Designing a minibinder against ribonuclease P protein component 1

The target is ribonuclease P protein component 1, or possibly one domain of it, from an unclassified Candidatus Bathyarchaeota archaeon.

Target sequence: MRCLNTVLQDILVGKKAVIVKSRNPSYLNLSGTIIDETKETIMIDDGVKRRMIIKRGTTFHITLHDGTVLEIDGNMLVGRPEDRIKRRLRRRW

Starting binder, 72 residues: DPGRLVIIRMKPSEEQRERMMRVFEELARRLRESGKASYVELRYDPEEGVFTLRVRDNVDEVILLLEELLSQ

Predicted starting complex, target first:
């Protein structure tokens, strides 16, 4: 029997994100909700427009559901969420 | 090699600093005991009021465990 942890597949989607470091100055301080994630990008909806943000070279402030804010380097987020997690947790329980 | 470390920084409110200290200490302890994290370092900077966790592990597992601890 395979046990999949579906919580791990959507860790970032639904969380607030703020861009605090970027090679594109137009994105600095962009704030919104993460609505999708691909291997190399995070899509952020700022209430007006949806922006596709390259993970590499971008630093995010991610707000957890209790209001805790984490600063995370986007290089560490590269890869699809299911691929980052699935290999480790899928073995057995 | 910092390219393989998960680095998470967090600045708690003044009211939550002691709680966050306990949460991050437990997170570091759990990561070390798992046997899967080859490096775990937790640092608090009192001048900046910032916790820094550096761990060689999967970022999603670190966030998942942190959210579990925050829910307690």

The target's site includes helical residues from Leu4 to Leu12, strands and a loop from Leu64 to Asp73, and helical Met76, Leu77, Arg84, Arg87, Arg88 and Arg91. All structures and binding outcomes here are predictions, and none has been measured. Each step mutates the working design, the best binder so far.

Problem: What happens when Met10, on the binder's first strand, goes to Phe?

Solution: Computed binding goes down. Met10 rests on target Thr68 and Leu70, whereas the mutant has no reliable pose. A rigid ring may fit poorly here.

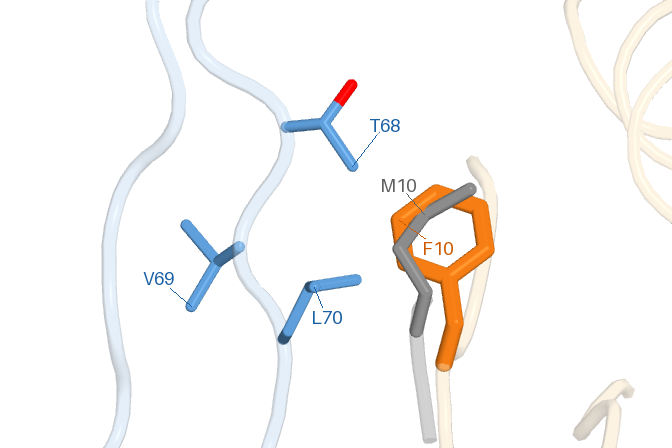
Met10 to Phe near target Thr68, Val69 and Leu70, with the old side chain gray, the new one orange and target residues blue. These views use one predicted model apiece and draw its polar contacts as dashes; the discussion ignores those that don't recur across predictions.

Problem: How do Ile8 to Gln and Arg9 to Ala, on the same strand, fare together?

Solution: The variant is inferior by the score. Ile8 covers target Leu70, and Arg9 holds target Glu71 by a backbone hydrogen bond and a salt bridge. The mutations remove hydrophobic surface and a charge, and the placement becomes uncertain.

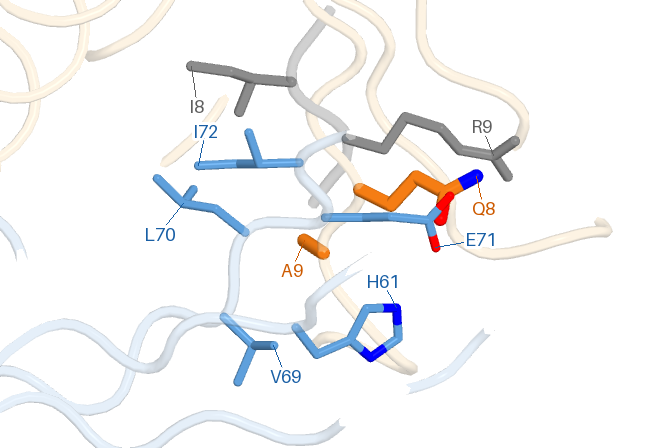
Ile8 to Gln and Arg9 to Ala, overlaid on the earlier pose near target Leu70, Glu71 and Ile72.

Problem: What about Arg9 to Ile, with Asn58 to Trp in a loop?

Solution: The modelled interface deteriorates. Ile cannot form the salt bridge to target Glu71, and bulky Trp replaces a residue that hydrogen-bonds to the backbone of target Arg84. No dependable pose emerges, and either mutation could be responsible.

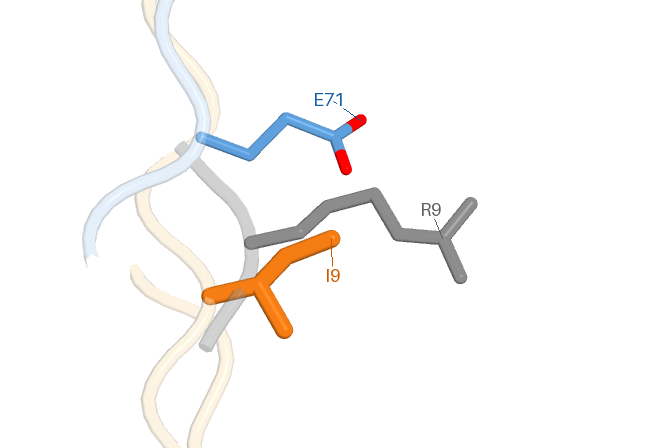
Arg9 to Ile beside target Glu71.

Problem: Suppose Arg19, in the first helix, goes to Phe, and loop residue Lys36 goes to Ile?

Solution: Computed binding falls. Ile removes a positive charge near target Arg88, but Phe gives up a salt bridge to target Asp66. Without a trustworthy pose, their effects cannot be separated.

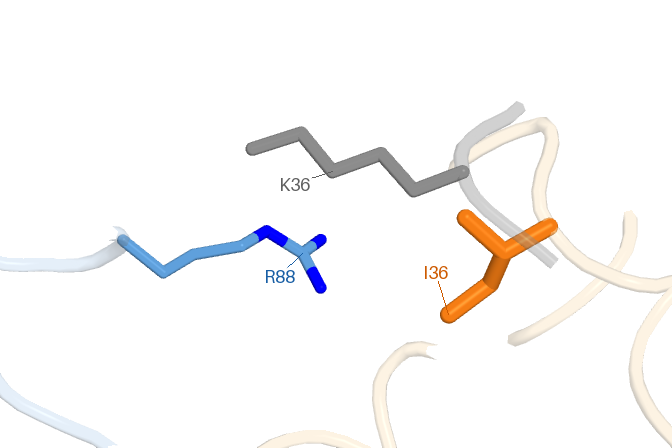
Lys36 to Ile, overlaid on the earlier pose beside target Arg88.

Problem: What does Asp60 to Phe do in the second helix?

Solution: The modelled interface improves greatly, and this becomes the working design. Asp60 touches target Ile85 and forms a salt bridge with target Arg84. Phe still touches Arg84 and reaches target Ile11, Leu12 and Leu77. Covering this hydrophobic patch apparently outweighs losing both that bridge and the one made by binder Arg19.

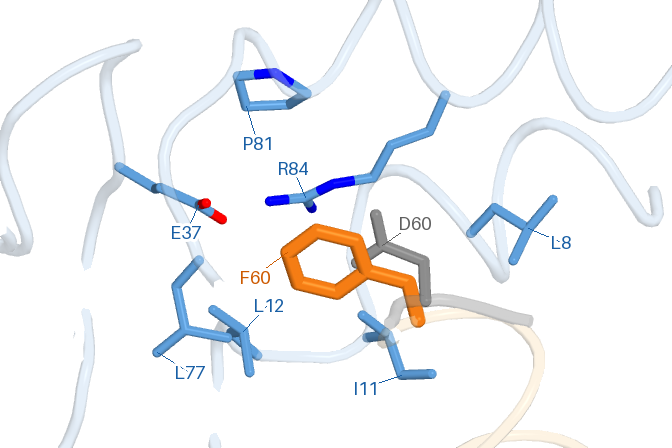
Asp60 to Phe among target Ile11, Leu12, Leu77 and Arg84.

Problem: How does Ile8 to Ala fare with Val59 to Tyr, in the second helix?

Solution: It is far inferior by the score. Tyr packs against target Met76 and Leu77, which Val only grazes, and hydrogen-bonds to the Met76 backbone. But Ala loses Ile8's hold on target Leu70 and Ile72, the binder shifts, and Phe60 leaves target Leu12. New local contacts can coincide with losses elsewhere.

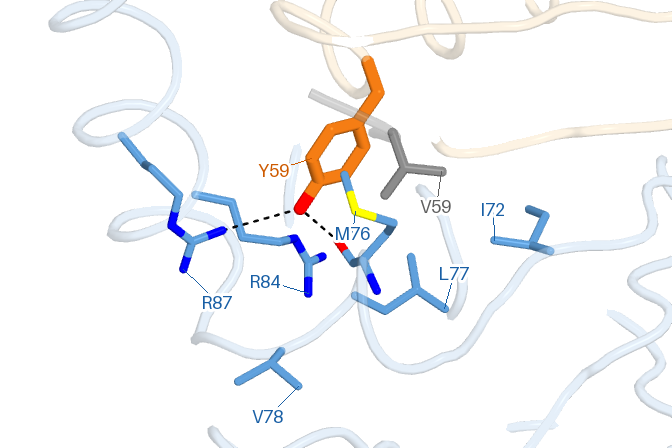
Val59 to Tyr near target Ile72, Met76 and Leu77.

Problem: What follows from Arg9 to Met, with Glu67 to Arg in the second helix?

Solution: Computed binding drops sharply. The old residues form salt bridges with target Glu71 and Lys15, respectively. Met is uncharged and Arg could repel Lys15, which may explain why the complex cannot be placed with confidence.

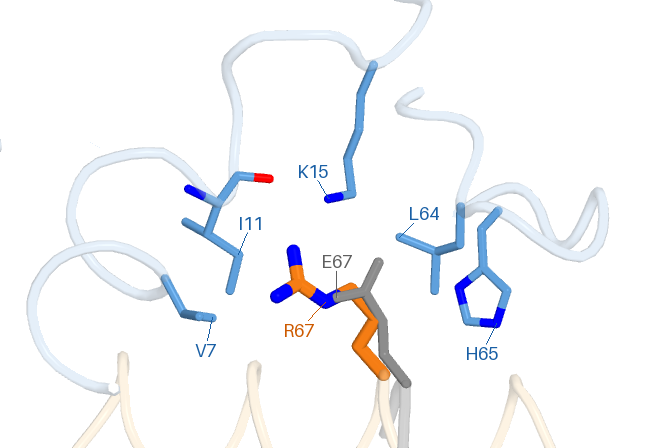
Glu67 to Arg, overlaid on the earlier pose near target Lys15, Leu64 and His65.

Problem: What if Met10 goes to Lys?

Solution: The modelled interface deteriorates badly. Met10 lies against target Thr68 and Leu70, while Lys finds no stable partner. The binder moves, and Val6 replaces Arg9 in backbone pairing with target Glu71. In this design, Met10 may help hold the strand in place.

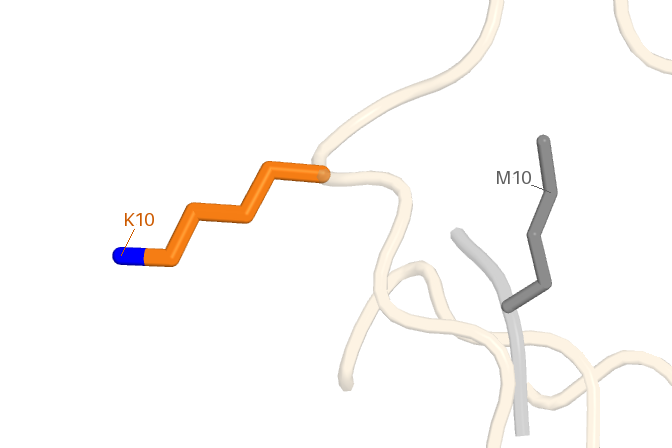
Met10 to Lys, with the old binder overlaid on the new pose and no target residue near enough to draw.

Problem: How does Ile8 to Val turn out?

Solution: It is much inferior by the score. Ile touches target Leu70 and Ile72, but Val, one carbon shorter, keeps only Leu70. Reach probably matters, although so small a contact change hardly accounts for the size of the loss.

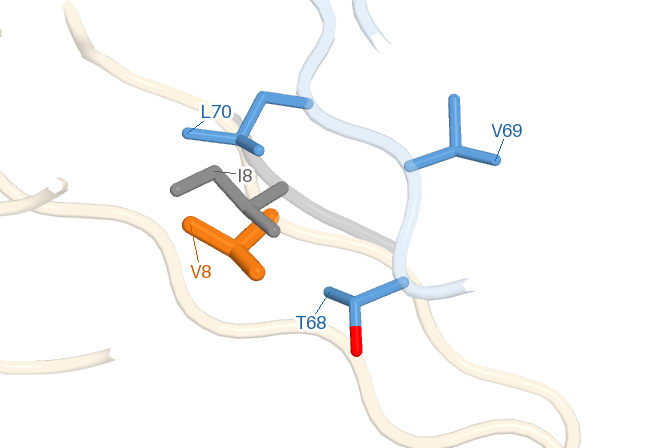
Ile8 to Val near target Thr68, Val69 and Leu70, with the old binder overlaid on the new pose.

Problem: What comes of two loop mutations, Arg4 to Pro and Asn58 to Asp?

Solution: Computed binding goes up, and both join the working design. Arg4's hydrogen bonds to the backbone of target Asn75 and Val78 give way to Pro packing against target Asp73 and Met76. Asn58 has no lasting contact by now, whereas Asp forms a salt bridge with target Arg87.

The strand also slides, so that binder Ile7 pairs with the backbone of target Glu71, and binder Arg9 with that of target Val69. Neither mutation can be credited alone.

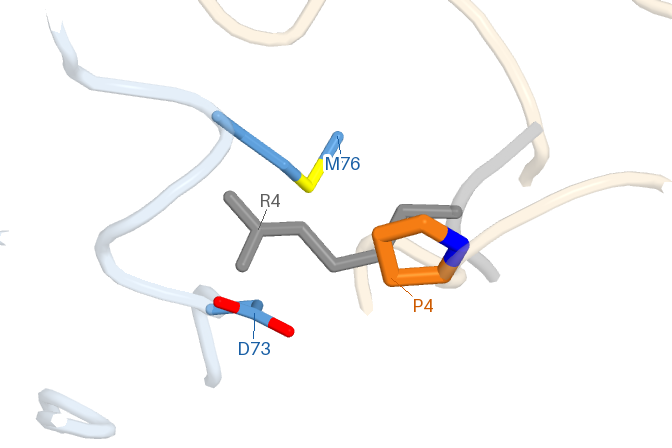
Arg4 to Pro beside target Asp73 and Met76, with the old binder overlaid on the new pose.

Problem: Where do Val6 to Ile, on the first strand, and Glu67 to Lys lead?

Solution: The modelled interface deteriorates severely. Val6 touches target Met76 and Glu67 pairs with target Lys15, but the mutant has no convincing pose. Both positive replacements for Glu67 accompany large losses, which suggests repulsion, though neither is tested alone.

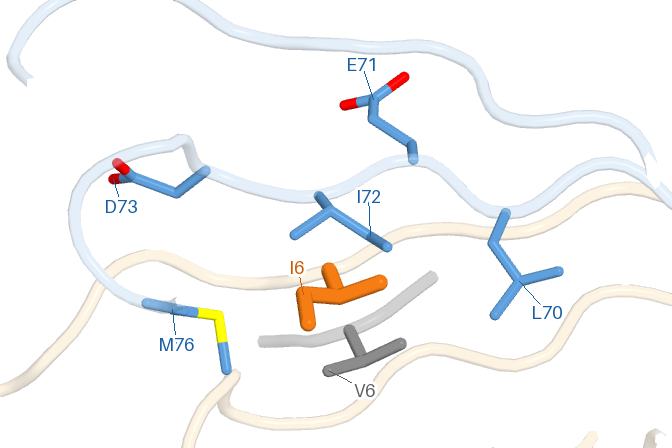
Val6 to Ile, overlaid on the earlier pose near target Ile72, Asp73 and Met76.

Problem: What about Asp1 to Gly, at the N-terminus, with Met10 to Lys?

Solution: The variant is superior by the score and becomes the working design. Neither residue at position 1 holds a contact. Met10 now touches only target Thr68. Lys keeps that contact and adds a salt bridge to target Asp66 and a hydrogen bond to its backbone. The strand's slide may explain why Lys is accommodated this time, though Gly1 could also contribute.

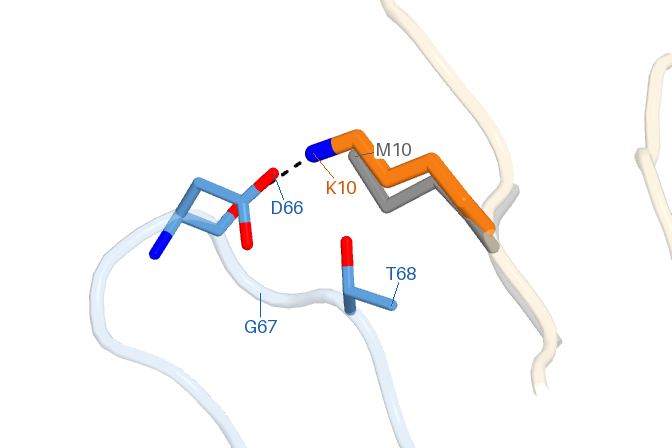
Met10 to Lys beside target Asp66, Gly67 and Thr68.

Problem: What does Phe60 to Asp do in this setting?

Solution: Computed binding goes far down. Asp regains the salt bridge to target Arg84 and still touches target Ile11, but loses target Leu12, Leu77 and Arg87. The binder's contacts with target Arg91 also suffer. This supports the idea that position 60 needs a hydrophobic ring.

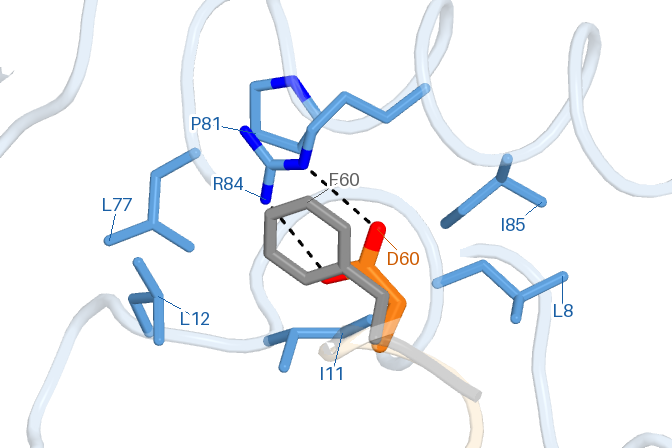
Phe60 to Asp among target Ile11, Leu12, Leu77 and Arg84.

Problem: How does Lys36 to Gly fare with Glu61 to Ile, in the second helix?

Solution: The pair is far inferior by the score. Gly cannot make Lys36's hydrogen bond to the backbone of target Arg91. Ile touches target Ile85 and Arg88 but lacks Glu61's salt bridge to the latter. Binder Asp57 and Asp58 switch arginine partners, apparently without making up the loss.

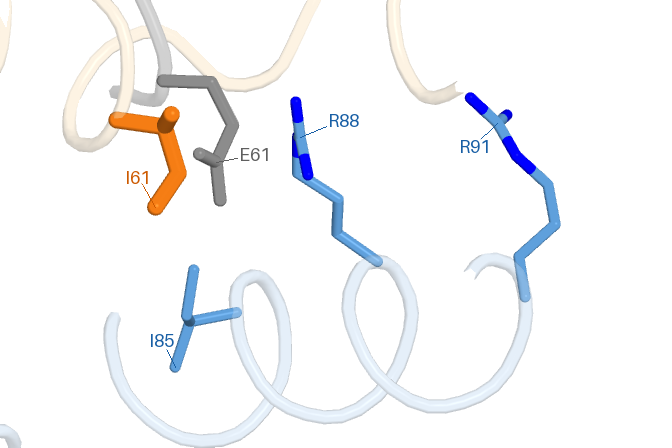
Glu61 to Ile near target Ile85, Arg88 and Arg91.

Problem: Suppose Pro4 goes to Ile, and Leu66, in the second helix, goes to Met?

Solution: The modelled interface deteriorates markedly. Ile only brushes target Asp73 and Met76, where Pro sits snugly, while Met keeps Leu66's contact with target Leu64. Binder Lys36 also loses its hydrogen bond. Proline's rigidity may matter, but this pair cannot establish that.

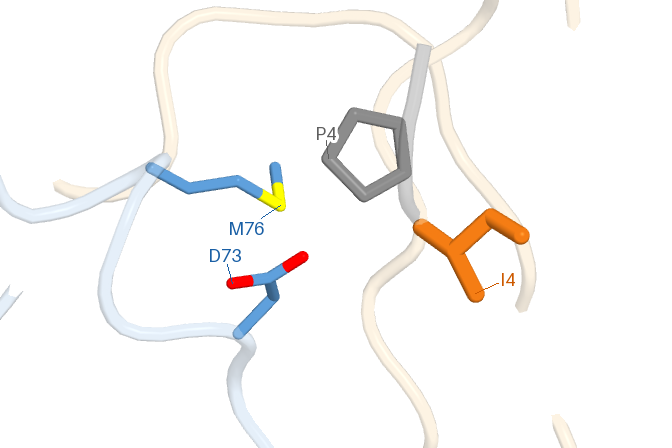
Pro4 to Ile beside target Asp73 and Met76.

Problem: What is the effect of Ser34 to Tyr in the first helix?

Solution: Computed binding falls steeply. Ser barely reaches target Arg91, whereas Tyr contacts target Arg88, Arg92 and Trp93. However, binder Lys36 and Asp57 both lose their hold on target Arg91, so the ring seems to disrupt more than it adds.

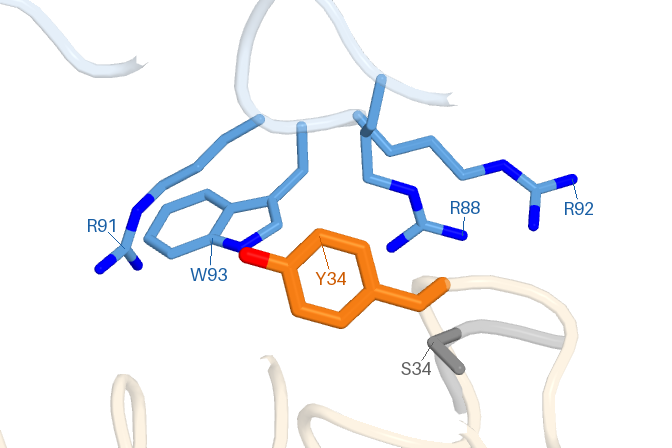
Ser34 to Tyr near target Arg88, Arg91, Arg92 and Trp93, with the old binder overlaid on the new pose.

Problem: What happens when binder Leu70, late in the second helix, goes to Phe?

Solution: It is greatly inferior by the score. Both side chains lie against target Asp66, and the only loss is binder Lys36's hydrogen bond to target Arg91. The contacts leave this result largely unexplained.

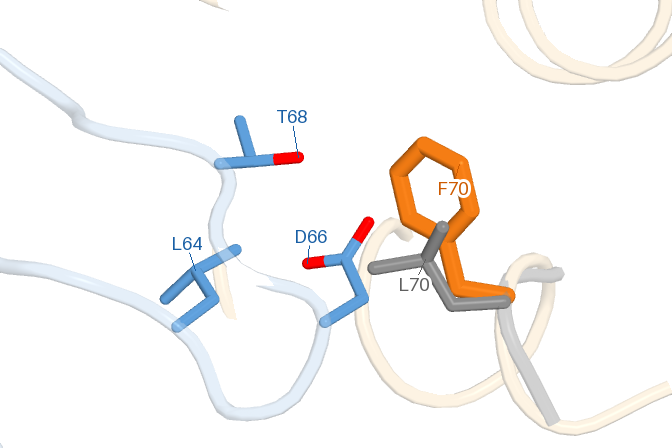
Binder Leu70 to Phe near target Leu64, Asp66 and Thr68.

Problem: What results from Ile7 to His, on the first strand, with Phe60 to Trp?

Solution: Computed binding goes down. His keeps the backbone bond to target Glu71 but loses Ile's packing there. Trp retains Phe's hydrophobic partners but loses target Arg87, and binder Lys36 comes near the like charge of target Arg91. The larger ring reaches nothing new, though His may share responsibility.

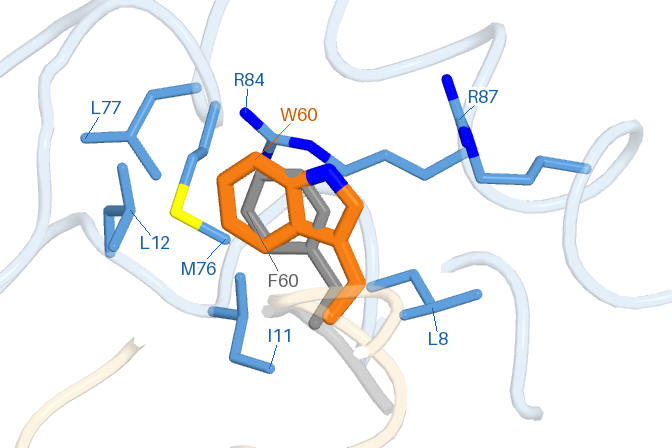
Phe60 to Trp among target Ile11, Leu12, Leu77, Arg84 and Arg87.

The best design overall carries Asp1 to Gly, Arg4 to Pro, Met10 to Lys, Asn58 to Asp and Asp60 to Phe. It is far superior to the start by the score, and its interface is predicted with confidence.

Final sequence: GPGPLVIIRKKPSEEQRERMMRVFEELARRLRESGKASYVELRYDPEEGVFTLRVRDDVFEVILLLEELLSQ

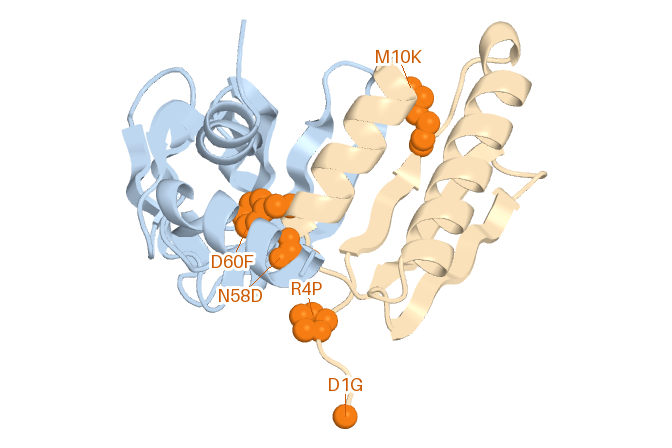
The final complex, with the target pale blue, the binder pale orange and side chains that differ from the start as orange spheres.

What does this target want? The predictions most clearly favor Phe at binder position 60, over target Ile11, Leu12 and Leu77, with binder Val59, Ile63 and Leu64 extending the hydrophobic face. They also favor a strand paired with target Val69 and Glu71, with binder Ile8 on target Leu70 and binder Pro4 and Val6 against target Met76.

Around this core, the favored design matches charges. Binder Asp57, Asp58 and Glu61 meet target Arg91, Arg87 and Arg88, and binder Glu67 meets target Lys15. Binder Lys10 reaches target Asp66, but only after the strand has slid. Much of this evidence comes from paired mutations.

The predictions argue against Asp at binder position 60, a shorter side chain at 8, and the aromatic rings tried at 10, 34 and 70. More tentatively, they disfavor a positive charge at 67 and mutations that loosen the hold of binder Lys36 and Asp57 on target Arg91.